The starting design is a nanobody of 126 residues, directed at TrmO, the tRNA (N6-threonylcarbamoyladenosine(37)-N6)-methyltransferase of Desulfuromonas sp. It has no dependable placement on the target, so its contacts cannot be read. All structures and effects on binding here are a prediction model's estimates, not measurements.

Target, possibly a single domain of the enzyme: MTYQLKPIGLIRTPYSTLDECPRNIEESGPVCRVIVNTEFKDALSGLDPGHRILILYWMDQASFSELILPSRKTGERKGIFALRTPQRPNPIGIAKVPIESIDGNCIYVKGLDCLDKTPLIDIKPTRRPS

Starting nanobody: QVQLVESGGGLVQAGGSLRLSCAASGRTSSNYAMGWFRQAPGKEREIVGAINPINGRTYYADSVRGRVTISRDYAQNTVYLQMNSLKPEDTAVYYCAAAEGLVVLPQVSESLFQYWGQGTQVTVSS

Numbering runs sequentially along each chain rather than following an antibody scheme. Every replacement is in the nanobody and is made on the current lead, initially the starting design.

## Round 1: positions 103 and 107

V103->I + Q107->L, both in CDR3, comes out behind the starting design in the prediction. The pair makes the loop more hydrophobic, but neither design is reliably placed, so contacts cannot explain the loss.

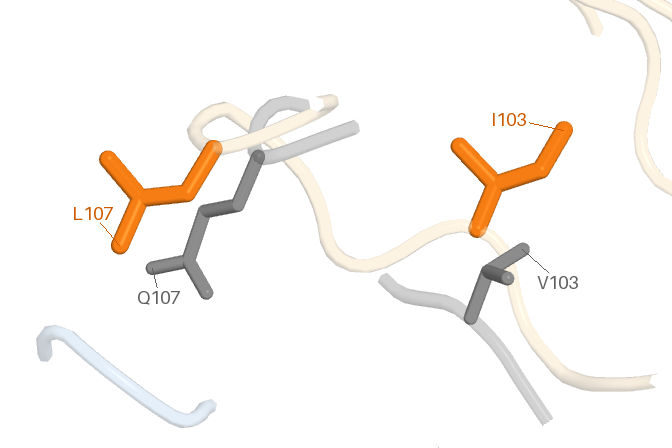
V103->I + Q107->L, with the old binder laid onto the new pose, old side chains gray, new ones orange and no target residue (blue in the close-ups) near enough to draw. In every panel, a dashed line is a polar contact in that particular model; the discussion ignores those that don't recur across predictions.

## Round 2: positions 102 and 107

With L102->V + Q107->L in CDR3, predicted binding is weaker. One side chain shortens and the other loses its polar amide. The placement stays uncertain, and neither replacement can be singled out.

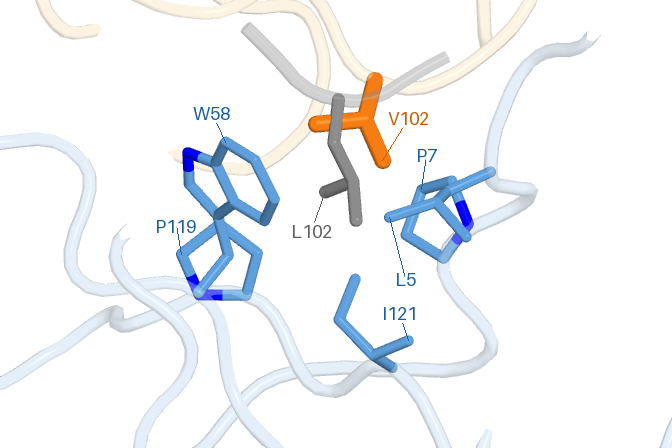
L102->V beside target L5, P7, W58, P119 and I121.

## Round 3: position 106

P106->L in CDR3 brings a predicted loss. Removing proline's ring should loosen the backbone, but without a settled pose there is no structural explanation. The starting design remains the current lead.

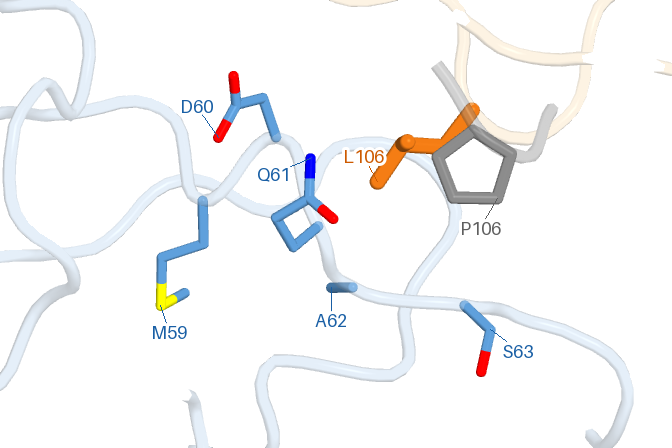
P106->L with target residues M59 to S63.

## Round 4: positions 52 and 103

N52->Q in CDR2 + V103->I in CDR3 gives a large predicted gain. The nanobody now has a credible pose, with Q52 hydrogen-bonded to target D60 and the I103 backbone hydrogen-bonded to target W58.

Glutamine extends the amide by a methylene, which may bring it within reach of the aspartate. Isoleucine adds bulk while keeping valine's preference for an extended backbone. Neither is tested alone, and I103 was also part of the loss in round 1, so the credit belongs to the pair. Both are carried forward.

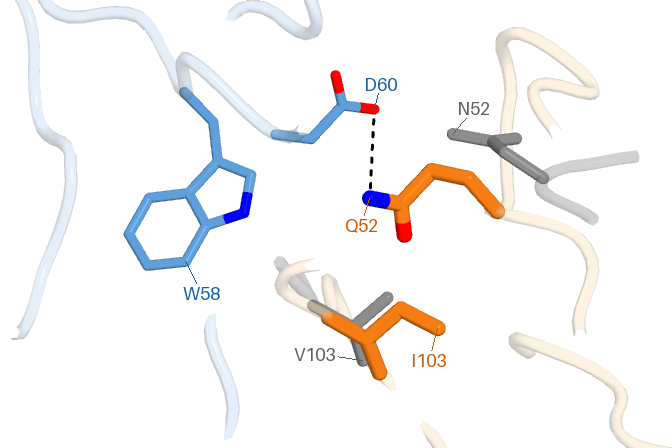
N52->Q + V103->I beside target W58 and D60.

## Round 5: positions 102 and 107

L102->V + Q107->L, now on the new lead, falls far behind in the prediction. In the lead, L102 forms a backbone hydrogen bond with target L5 and rests against target P7, W58 and P119, while Q107 grazes target A62, S63 and F64. The variant has no reliable pose, leaving it unclear which site fails.

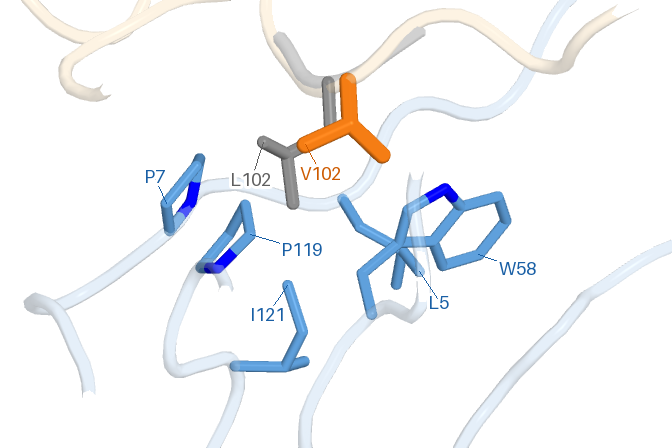
L102->V among target L5, P7, W58, P119 and I121.

## Round 6: positions 101 and 106

Predicted binding is much weaker with G101->Y + P106->M in CDR3. G101 had lightly touched target Q4 and L5, and P106 lay against target Q61. Afterward, the model cannot settle on a placement. Tyrosine may crowd the space glycine leaves, or methionine may alter the loop's shape.

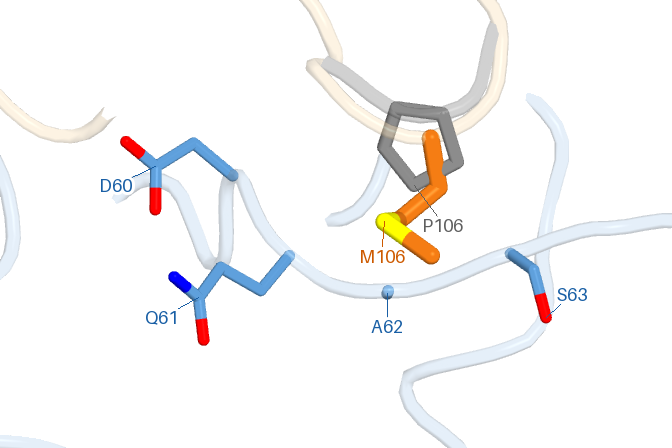
P106->M near target D60, Q61, A62 and S63.

## Round 7: positions 53 and 100

P53->L in CDR2 + E100->G in CDR3 comes out ahead in the prediction. Position 53 has no consistent target contact before or after. E100 brushed target Q4, and G100 brushes Q4 and K6.

The clearer changes lie elsewhere. In CDR1, Y32 gains contact with target K6 and P7 as N31 leaves K6, and in CDR3, Q107 settles against target S63. The benefit may therefore be an indirect reseating of the loops. Both replacements join the current lead, their separate contributions unknown.

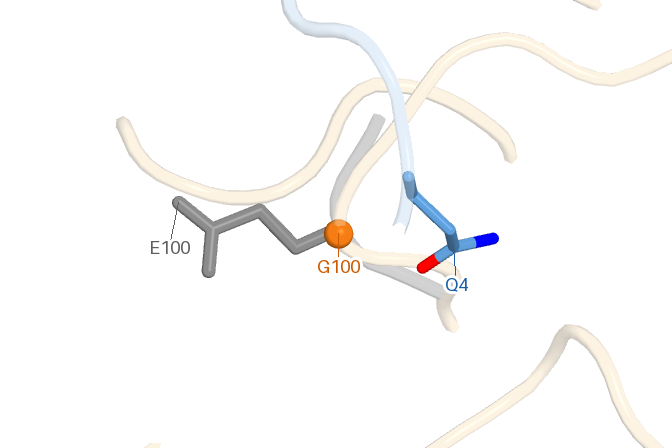
E100->G beside target Q4.

## Round 8: position 102

L102->V alone in CDR3 leaves predicted binding about the same. Valine keeps the backbone bond to target L5 and the packing against target L5, P7 and W58, while trading target P119 for I121. This hydrophobic patch apparently accepts either side chain. That casts suspicion on Q107->L in rounds 2 and 5, although the backgrounds differ. The lead keeps L102.

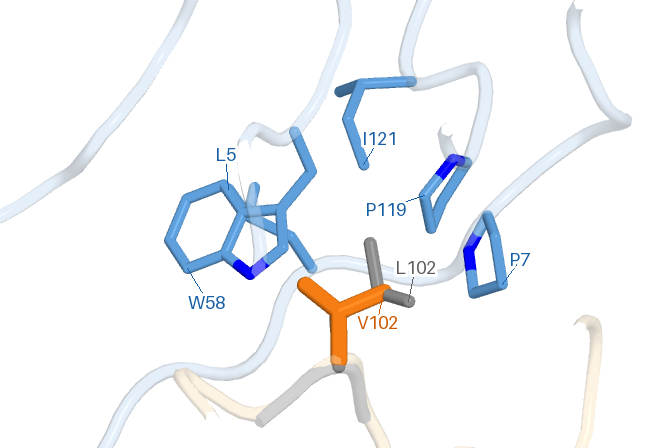
L102->V with target L5, P7, W58, P119 and I121.

## Round 9: positions 55 and 102

A large predicted loss follows N55->L in CDR2 + L102->I in CDR3. N55 had hydrogen-bonded to target D60 and to the backbone of target K117, also lying against that lysine. L102 had its usual backbone bond and hydrophobic seat. The variant's placement is uncertain. Leucine cannot make asparagine's side-chain hydrogen bonds, so position 55 is the likelier cause, though the pair does not isolate it.

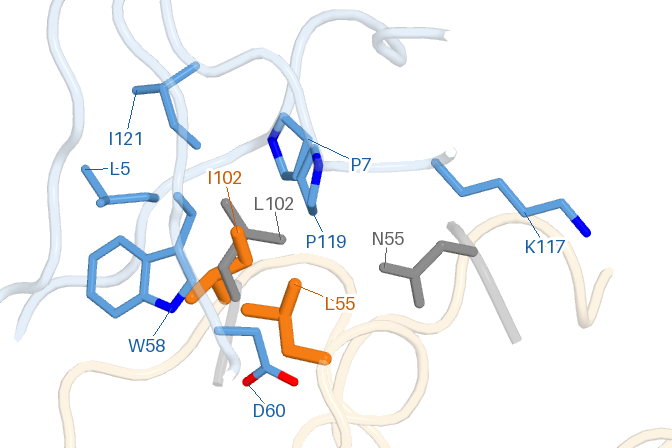
N55->L + L102->I amid target L5, P7, W58, D60, K117, P119 and I121.

## Round 10: position 112

L112->D in CDR3 makes predicted binding stronger. Leucine only skimmed target Q4, and aspartate has no lasting target contact, so the contacts do not explain the gain. A charged side chain may simply suit this peripheral position better than a hydrophobic one. D112 is carried forward.

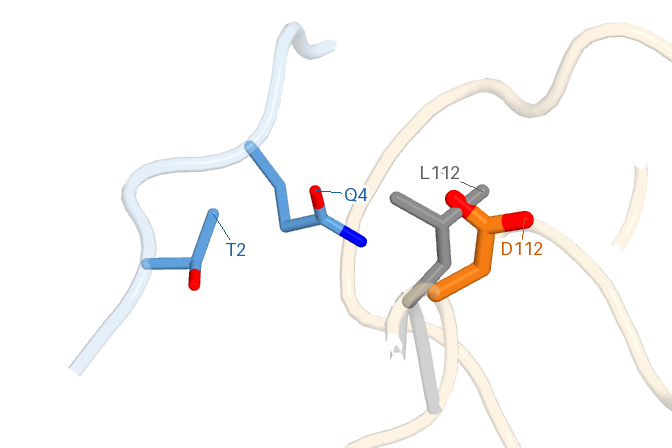
L112->D near target T2 and Q4.

## Round 11: position 55

N55->V in CDR2 comes out far behind in the prediction. The lead's asparagine bridges target D60 and the target K117 backbone, and with valine the pose is no longer dependable. This single replacement isolates the position and suggests that the amide's hydrogen bonds help anchor the nanobody.

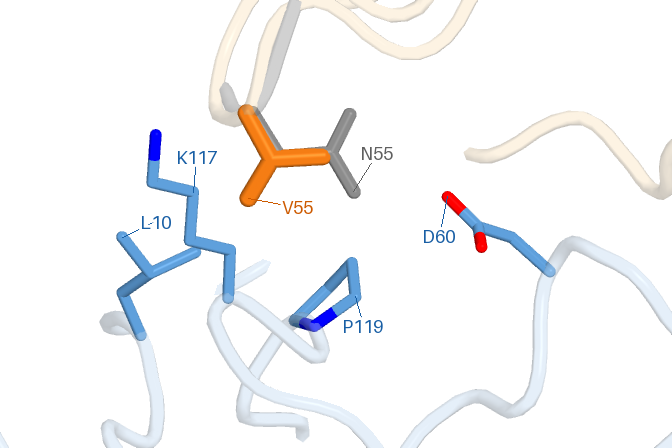
N55->V, laid onto the earlier design's pose, with target L10, D60, K117 and P119.

## Round 12: positions 100 and 102

G100->K + L102->V in CDR3 produces no appreciable predicted change. Lysine, like glycine, only skirts target Q4 and K6. V102 again keeps its backbone bond to target L5 and reaches target I121 instead of P119. Position 100 appears to have room for a long side chain but little use for it. Neither replacement is kept.

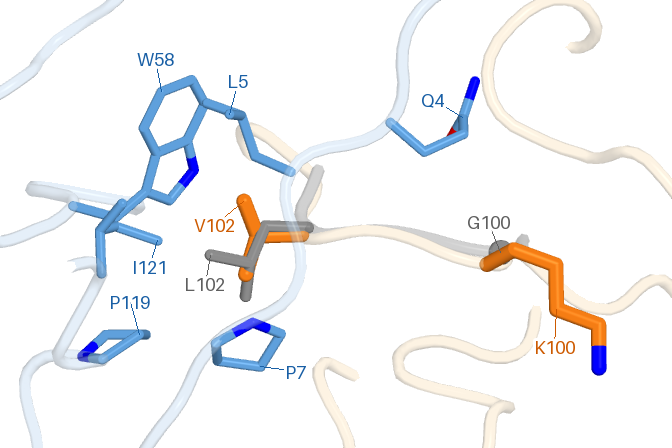
G100->K + L102->V with target Q4, L5, P7, W58, P119 and I121.

## Round 13: position 106

P106->G in CDR3 comes out level in the prediction. Proline's packing against target Q61 and A62 gives way to a backbone hydrogen bond with target D60, and nanobody L105 gains packing against that aspartate. The new contacts may offset the lost packing and rigidity. The lead retains P106.

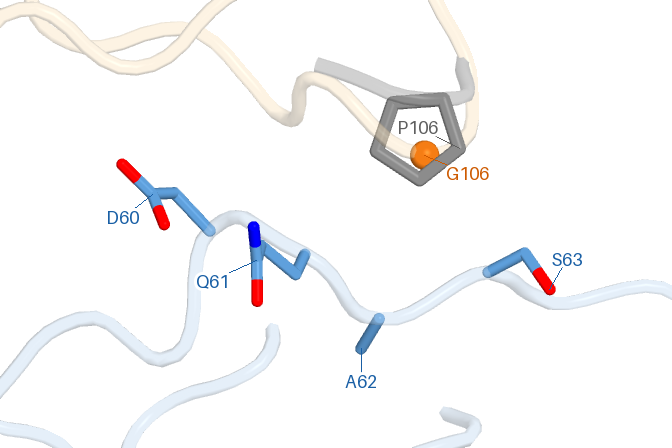
P106->G beside target D60, Q61, A62 and S63.

## Round 14: position 101

Predicted binding is weaker with G101->H in CDR3. Where glycine grazed target Q4 and L5, histidine presses against Q4, while I54 in CDR2 loses contact with target G9. A ring here may nudge the nanobody out of its seat, which would also fit the result with tyrosine in round 6. G101 stays.

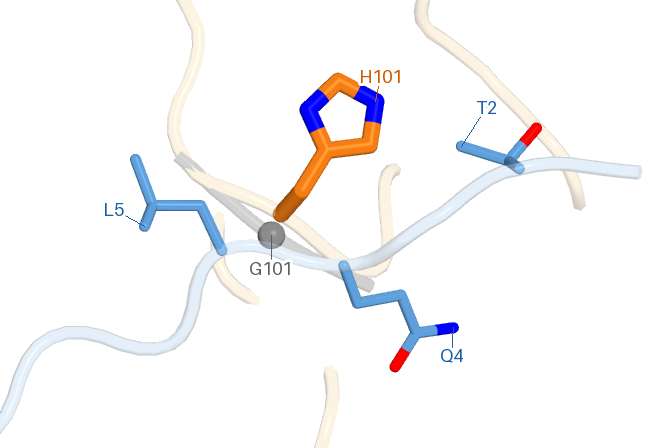
G101->H near target T2, Q4 and L5.

## Round 15: positions 55 and 106

N55->T in CDR2 + P106->Y in CDR3 results in a large predicted loss. Threonine rests against target P119 but makes neither of asparagine's hydrogen bonds, to target D60 or K117. Tyrosine keeps contact with target Q61 but loses A62, and nanobody I54 leaves target G9. The missing bonds fit the earlier losses at position 55, although tyrosine may contribute too.

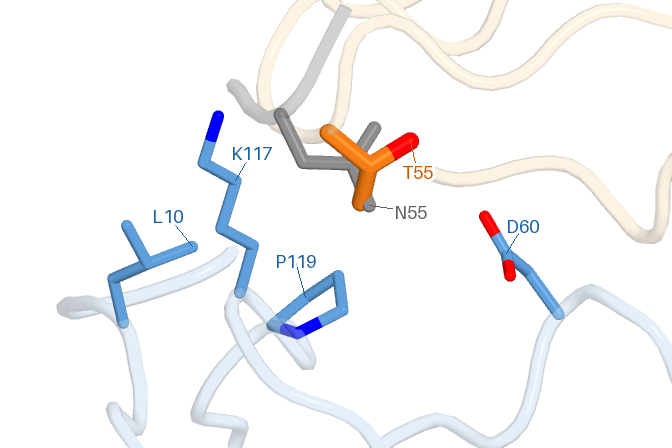
N55->T with target L10, D60, K117 and P119.

## The resulting design and its interface

The best design is the lead from round 10, carrying N52->Q + P53->L + E100->G + V103->I + L112->D. Its predicted binding is much stronger than the start's, and its interface is modelled with moderate confidence.

Final nanobody: QVQLVESGGGLVQAGGSLRLSCAASGRTSSNYAMGWFRQAPGKEREIVGAIQLINGRTYYADSVRGRVTISRDYAQNTVYLQMNSLKPEDTAVYYCAAAGGLIVLPQVSESDFQYWGQGTQVTVSS

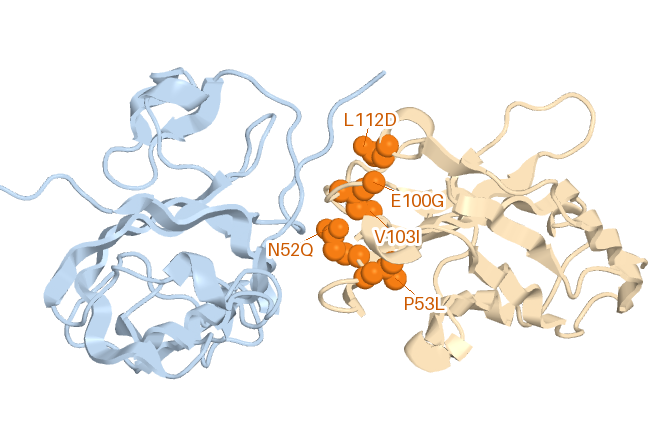
The whole final complex, with the target pale blue, the nanobody pale orange and side chains that differ from the start as orange spheres.

The predictions favor a polar cluster in CDR2 around target D60. Q52 and N55 hydrogen-bond to this loop residue, and R57 forms a salt bridge with it. N55 and R57 also bond to the backbones of target K117 and D116, respectively. Asparagine at 55 is the best-supported requirement, since every variant replacing it suffers a large predicted loss.

Nonpolar contacts cover the target's strands and adjoining loops. I54 meets target P7, G9, L10 and P119, Y32 meets target K6 and P7, and V104 meets target W58 and P91, though these nanobody positions are never varied. Position 102 suits leucine or valine against target P7 and W58. CDR3 also holds on through its backbone, with L102, I103 and L105 bonding to target L5, W58 and D60, respectively.

At the margins, the predictions favor glycine at 101, proline or glycine at 106, and aspartate over leucine at 112, while 100 tolerates glycine or lysine. They argue against replacing N55 or putting a ring at 101. Larger side chains at 106 and leucine at 107 also look best avoided, though that evidence comes from paired replacements or uncertain poses.